User: The target is an I42 family protease inhibitor from Methanosarcina, possibly a single domain of it: MLKRPFTIQFPESPGTGFSWDIATTNGLEVMSERYVPCEEDTVDGGYRVWEIQVISCGSQRITGTCRKGNQIVSCFEISIDA

The starting binder is a nanobody, numbered sequentially along its chain: QVQLQESGGGLEQPGGSLRLSCATSGVDLDDDSVGWYRQAPGKQRELVATFWGEYLIAYADFVEGRFTISRDNAKNTVYLQMNGLRPEDTAVYYCHALRYNEALDRFRSYWGQGTQVTVSS

This is the structural model for those sequences.
């Protein structure tokens, strides 16, 4: 049985030159990607947000990669037991 | 009103263990994102581990399987079990909650005061 869509997010500040991207295993589909800022009365900038649909049973993974220019500066891994 | 209070920091030897706690109030652990950041002197604050809603957990690569995030919904508390501590883990560790405001289409971040973790050589 397919689960409902879920969201993940990573912090991203405009103008810093850092960007996030994700890669998923075949049982996940990225439905949307967008930037959502924080409320203006806070010091935080915002978040890159992905909406993801589970489309197959079994273990799935998402790898998050933060780049500055051509250089990878951070990686994250998310394991999902779909 | 969201409140986050960290505890459990301290001084440890390399290879040692600490368990950090973040007592939350005003947070919905099933819907909000709650996790841990750290900041070493002279460095930027960096994400260590986080829940995204009820099920999803992410860890930074530098964790290398040494830390485990968990929670107890009955106590409204999020934990970070830190094993195999290294001197480079020395930092202030902050609890962080992230809430989405659907009406504004904006996030709001909440930060605890931090708890110091020191790993001596």
């Amino acid at each position: 049985m397919l689960k409902r869509p879920f969201t993940i997010q990573f912090p991203e500040s405009p103008g810093t030159g850092f960007s996030w991207d994700i890669a998923t295993t075949n049982g996940l589909e990225v439905m949307s990607e967008r930037y959502v800022p924080c409320e203006e009365d806070t010091v935080d900038g915002g978040y890159r947000v992905w909406e993801i649909q589970v489309i197959s049973c079994g273990s799935q993974r998402i790898t998050g990669t933060c780049r500055k220019g051509n250089q990878i500066v951070s990686c994250f891994e998310i394991s999902i037991d779909a | 009103q969201v409140q986050l209070q960290e505890s459990g920091g301290g001084l440890e030897q390399p290879g040692g263990s600490l368990r950090l706690s973040c007592a939350t109030s005003g947070v919905d652990l099933d819907d909000d994102s709650v996790g841990w950041y750290r900041q070493a002197p002279g460095k930027q604050r960096e994400l260590v581990a986080t829940f995204w809603g009820e099920y999803l957990i992410a860890y930074a690569d530098f964790v290398e399987g040494r830390f485990t995030i968990s929670r107890d919904n009955a106590k409204n508390t999020v934990y970070l079990q830190m094993n195999g501590l290294r001197p480079e883990d020395t930092a202030v560790y902050y609890c962080h909650a992230l809430r989405y405001n659907e009406a504004l289409d904006r996030f709001r971040s909440y930060w605890g005061q931090g708890t110091q973790v020191t790993v001596s050589s």

How does it sit?

Model: The binder's CDR2 and nearby framework cover a largely hydrophobic patch on the target's strands, including F6, I8, F10, F76, I78 and I80. CDR3 lies across target Q9, V36 and Y47 and reaches the charged R34, E39 and D41. All structures and binding effects here are computed and would need experiments to confirm them.

User: Hypothetically, would S33E/Y100V make this binder worse or better?

Model: Far worse, by prediction. In the parent sequence, S33 in CDR1 hydrogen bonds to target Q9, while Y100 in CDR3 hydrogen bonds to target R34 and rests on V36. Glutamate may be too long, and valine's side chain cannot hydrogen bond. The mutant has no reliable pose, so the cause is uncertain.

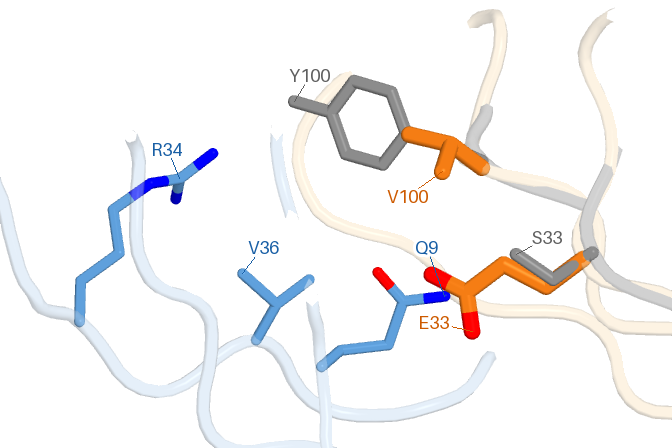
S33E/Y100V overlaid on the parent's pose near target Q9, R34 and V36, with old side chains gray, new ones orange and target residues blue. These views use one predicted model apiece and draw its polar contacts as dashes; the text follows the consensus of the predictions, so the two can differ.

User: Suppose someone swapped in F107Y. Would that be an upgrade?

Model: No, more of a wash in the predictions. This CDR3 ring still lies against target V36, C38, Y47 and V49, and its backbone still hydrogen bonds to P37 and E39. Contact with Q9 lapses, and the added hydroxyl finds no partner.

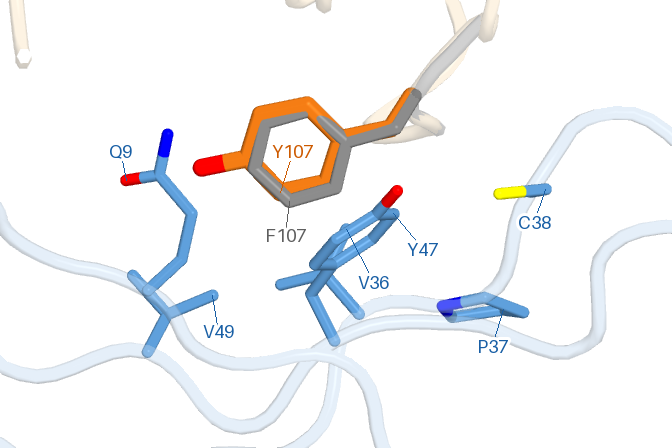
F107Y among target Q9, V36, Y47 and V49.

User: Does L56I/L98R leave binding unchanged?

Model: No, predicted binding falls sharply, and no dependable pose emerges. In the parent, L56 in CDR2 touches target F6 and I80, and L98 in CDR3 touches Q9 and Y47. Putting a long, charged arginine into a packing position seems the likelier problem, though the pair isn't separated.

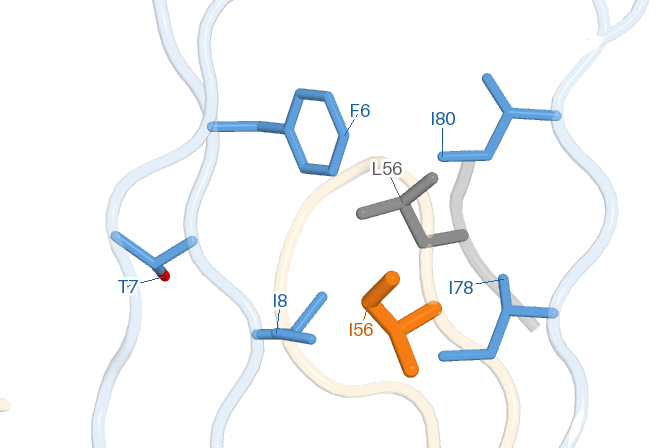
L56I near target F6, I78 and I80.

User: Would S33L/L104V be worse or better?

Model: Much worse, as modelled, with the placement left uncertain. Leucine cannot keep S33's hydrogen bond to target Q9, and valine shortens a CDR3 side chain that leans on target E39. Both mutants that enlarge position 33 fare badly, hinting that it needs to stay small, but each carries a second substitution.

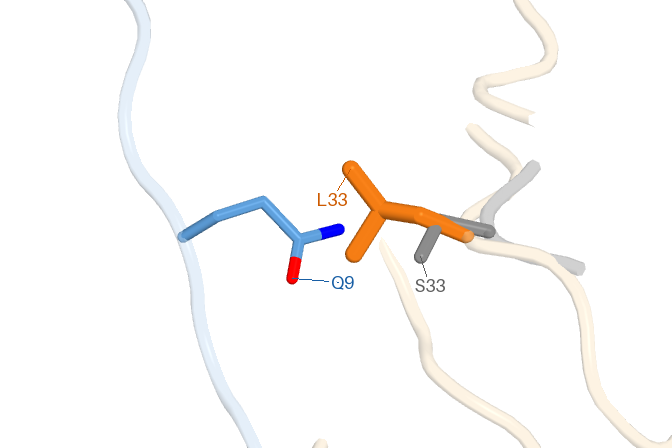
S33L overlaid on the parent's pose beside target Q9.

User: Would L56F/R106K be an upgrade?

Model: No, a predicted downgrade. F56 still meets target F6 and I80, and K106 in CDR3 still lies along P37, C38 and E39. With the same partners as before, the contacts don't explain the decline.

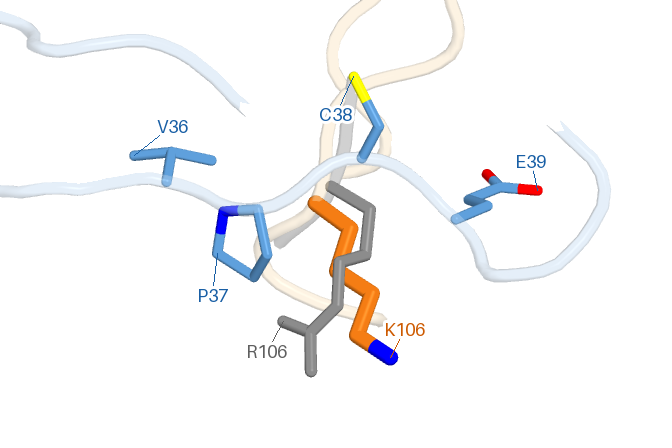
R106K alongside target P37, C38 and E39.

User: Does Y100E/R108H leave binding unchanged?

Model: No, computed binding goes down. E100 forms a salt bridge with target R34 but gives up V36. Further along CDR3, H108 replaces arginine's salt bridges to target E39 and D41 with a hydrogen bond to E39, and binder S109 loses its hydrogen bonds to D44 and Y47. Mostly neutral histidine plausibly suits this acidic loop less well, though either substitution could be responsible.

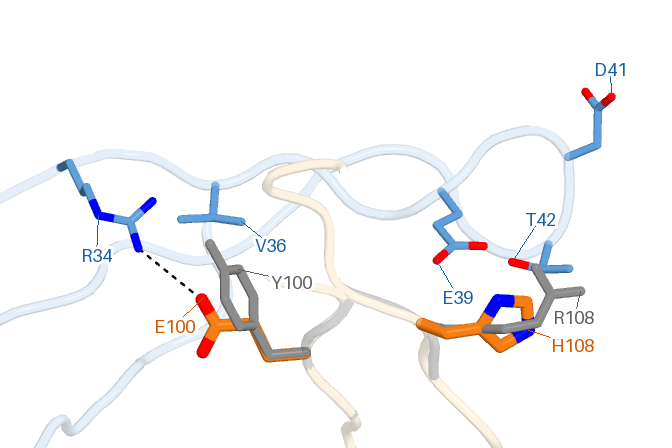
Y100E/R108H with target R34, V36, E39 and D41.

User: Hypothetically, is A58F/R108K worse or better?

Model: Neither, by prediction. In CDR2, F58 adds target F10 and F76 to alanine's contact with I78. However, framework L47 and A60 leave target F76, binder D61 loses its backbone hydrogen bond to C75, and K108 touches E39 without arginine's salt bridges. Gains and losses may cancel.

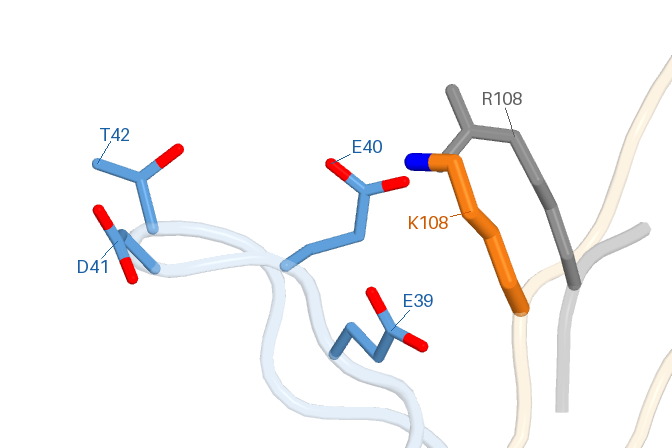
R108K near target E39, D41 and T42.

User: Suppose someone swapped in W52F. An upgrade?

Model: Yes, a predicted upgrade, and it enters the parent sequence. This CDR2 position keeps its contacts with target I8, Q9, F10 and I78, while giving up tryptophan's hydrogen bond to the Q9 backbone. Binder A58 now reaches F10, and Y59 gains a backbone hydrogen bond with target E77. The smaller ring may still fill the patch while letting CDR2 settle closer.

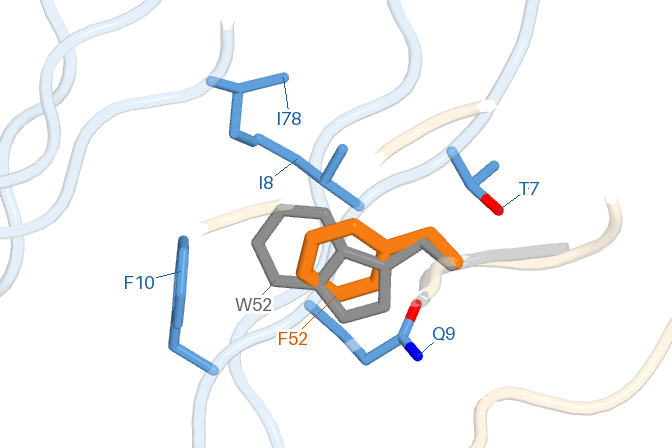
W52F against target I8, Q9, F10 and I78.

User: Does H96Y leave binding unchanged?

Model: Yes, essentially unchanged in the model. At the base of CDR3, tyrosine takes over histidine's hydrogen bond to target Y47, although binder S109 loses its own bond to that residue. Either polar ring seems adequate.

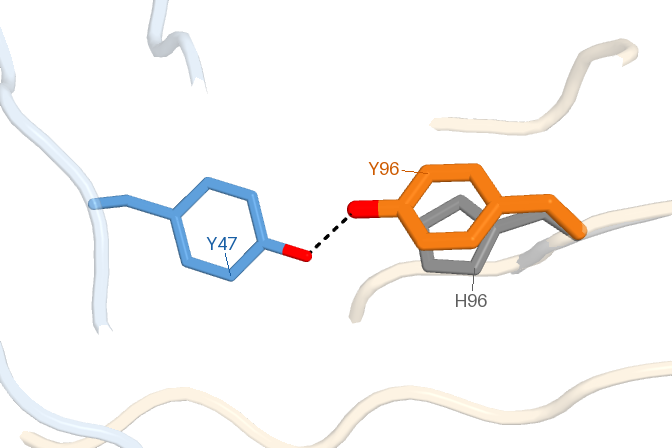
H96Y beside target Y47.

User: Would D105S make things worse or better?

Model: Neither is expected. This CDR3 position trades a salt bridge with target R34 for a glancing touch on V36, and binder Y100 also stops hydrogen bonding to R34. Those links apparently contribute little, perhaps because water competes for them.

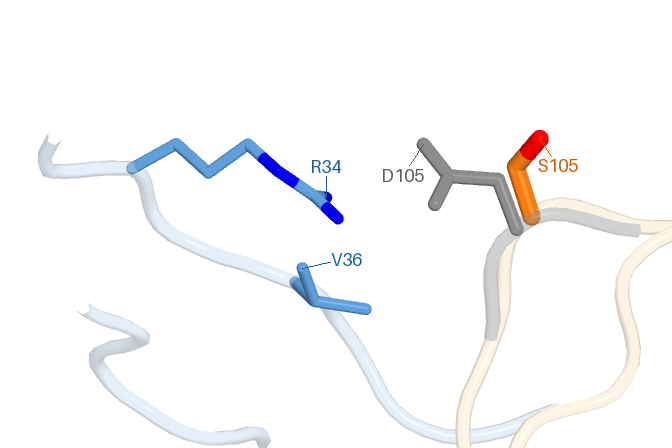
D105S near target R34 and V36.

User: Would swapping in F52L/F107Q be an upgrade?

Model: No, a large predicted downgrade. The binder shifts: L52 moves to target F6 and I80, while Q107 abandons the site around V36 and Y47, along with the backbone bonds, and hydrogen bonds to T7. Framework L47 and A60 also lose target F76. Removing both rings probably removes what holds the pose in place.

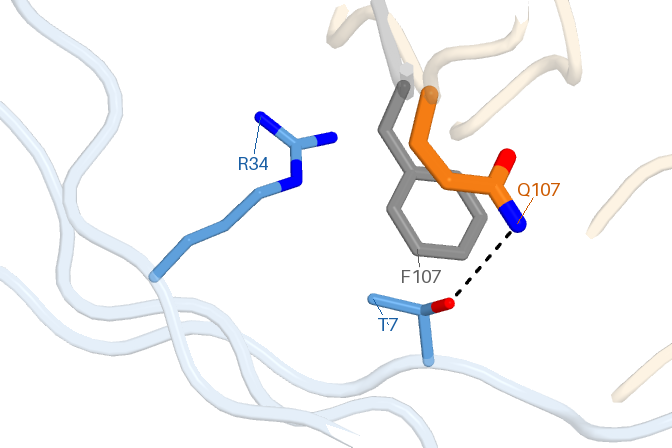
F107Q with target T7 and R34, the parent overlaid on the mutant's pose.

User: Does L56I/F107Y leave binding unchanged?

Model: No, predicted binding goes up, and both substitutions join W52F in the parent sequence. I56 keeps leucine's current partners, target F6, I78 and I80. Y107 keeps the backbone bonds and most of its packing, dropping C38, while binder A58 loses F10. These contacts don't account for the gain. F107Y alone was neutral in an earlier parent, so isoleucine or the combination may matter. The result also casts more suspicion on L98R in the earlier pair.

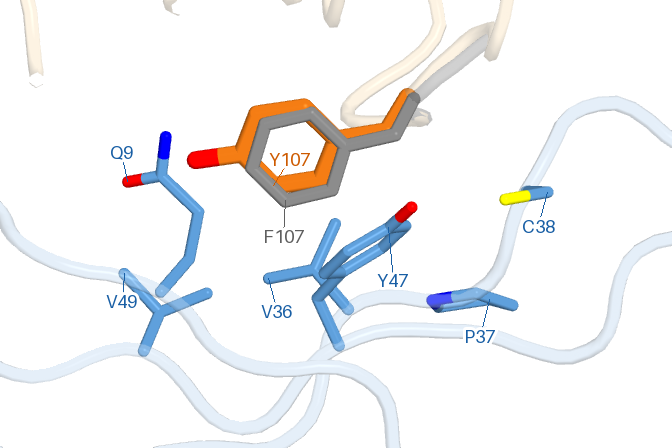
F107Y surrounded by target Q9, V36, Y47 and V49.

User: Hypothetically, would F52H/Y107I be worse or better?

Model: Far worse, the predictions say. H52 retains only target I8, and I107 keeps V36, Y47 and the backbone bonds but loses Q9 and V49. Binder Y100 gains V36, while R108 trades its D41 salt bridge for E40 and leaves T42. Thinner packing at 52 and 107 is the likely cost, though their shares are unknown.

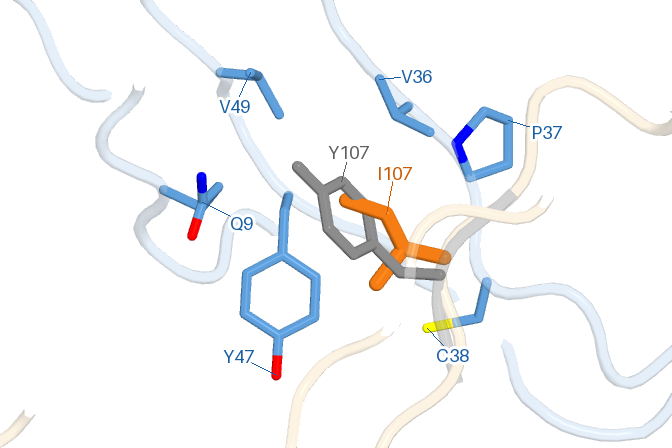
Y107I among target Q9, V36, Y47 and V49.

User: Suppose someone swapped in S109D. An upgrade?

Model: No, a predicted wash. Near the end of CDR3, aspartate preserves serine's hydrogen bond to target Y47 and also rests against it, with no evident benefit. The parent keeps serine.

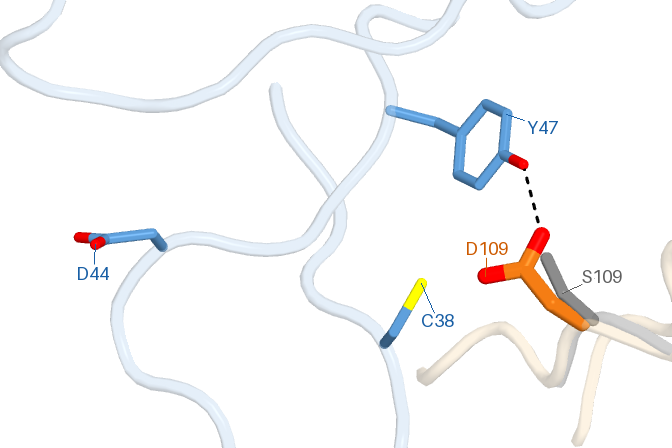
S109D near target C38, D44 and Y47.

User: Does A58G/S109D leave binding unchanged?

Model: No, computed binding goes up, and both are carried forward. D109 engages target Y47 as it did alone. G58 only brushes F76, E77 and I78, but binder T50 and F52 now reach target F76, while I56 loses I78 and R108 loses T42. Since S109D alone was neutral in this parent, glycine appears to make the difference, possibly with aspartate's help. Removing the methyl may let its neighbors approach F76, whereas F58 made that contact itself as framework contacts fell away.

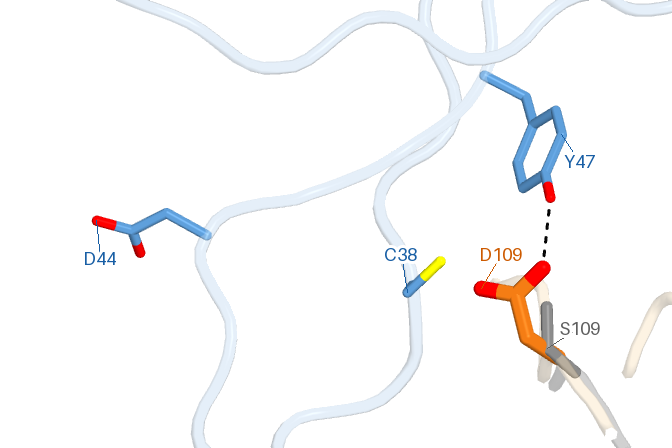
S109D with target C38, D44 and Y47.

User: Would R108K be worse or better?

Model: Neither, as modelled, so arginine stays. Lysine still touches target E39 and forms a salt bridge with E40 in place of those with E39 and D41. The acidic loop seems to accept either positive side chain.

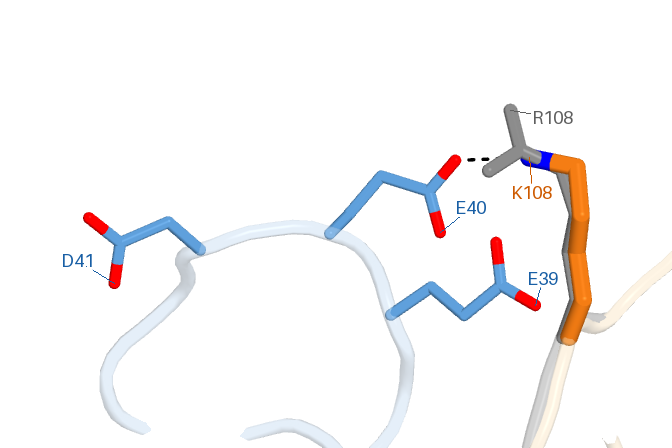
R108K beside target E39, E40 and D41.

User: Which design comes out best overall?

Model: The one carrying W52F/L56I/A58G/F107Y/S109D, which has a confidently modelled interface and is predicted to bind far better than the start: QVQLQESGGGLEQPGGSLRLSCATSGVDLDDDSVGWYRQAPGKQRELVATFFGEYIIGYADFVEGRFTISRDNAKNTVYLQMNGLRPEDTAVYYCHALRYNEALDRYRDYWGQGTQVTVSS

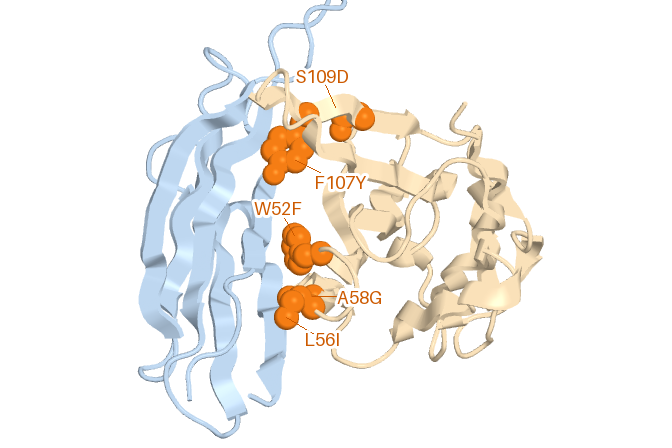
The whole final complex, with the target pale blue, the binder pale orange and side chains that differ from the start as orange spheres.

User: What does this target want from a binder?

Model: The predictions favor two aromatic anchors: phenylalanine at binder 52, against target I8, F10, F76 and I78, and tyrosine or phenylalanine at 107, against V36, Y47 and V49. Around the first, they favor aliphatic isoleucine at 56 and glycine at 58. Backbone hydrogen bonds support both regions, from binder 59 and 61 to target E77 and C75, and from 107 to P37 and E39.

The polar positions look more forgiving. Binder 108 takes either arginine or lysine, 96 and 109 accept different hydrogen bonding partners for target Y47, and the salt bridge from 105 appears dispensable.

The predictions argue against replacing both anchors with smaller or more polar side chains. They also suggest avoiding bulk at 33, arginine at 98, and loss of Y100 or of the charge at 108, though those warnings all rest on paired substitutions.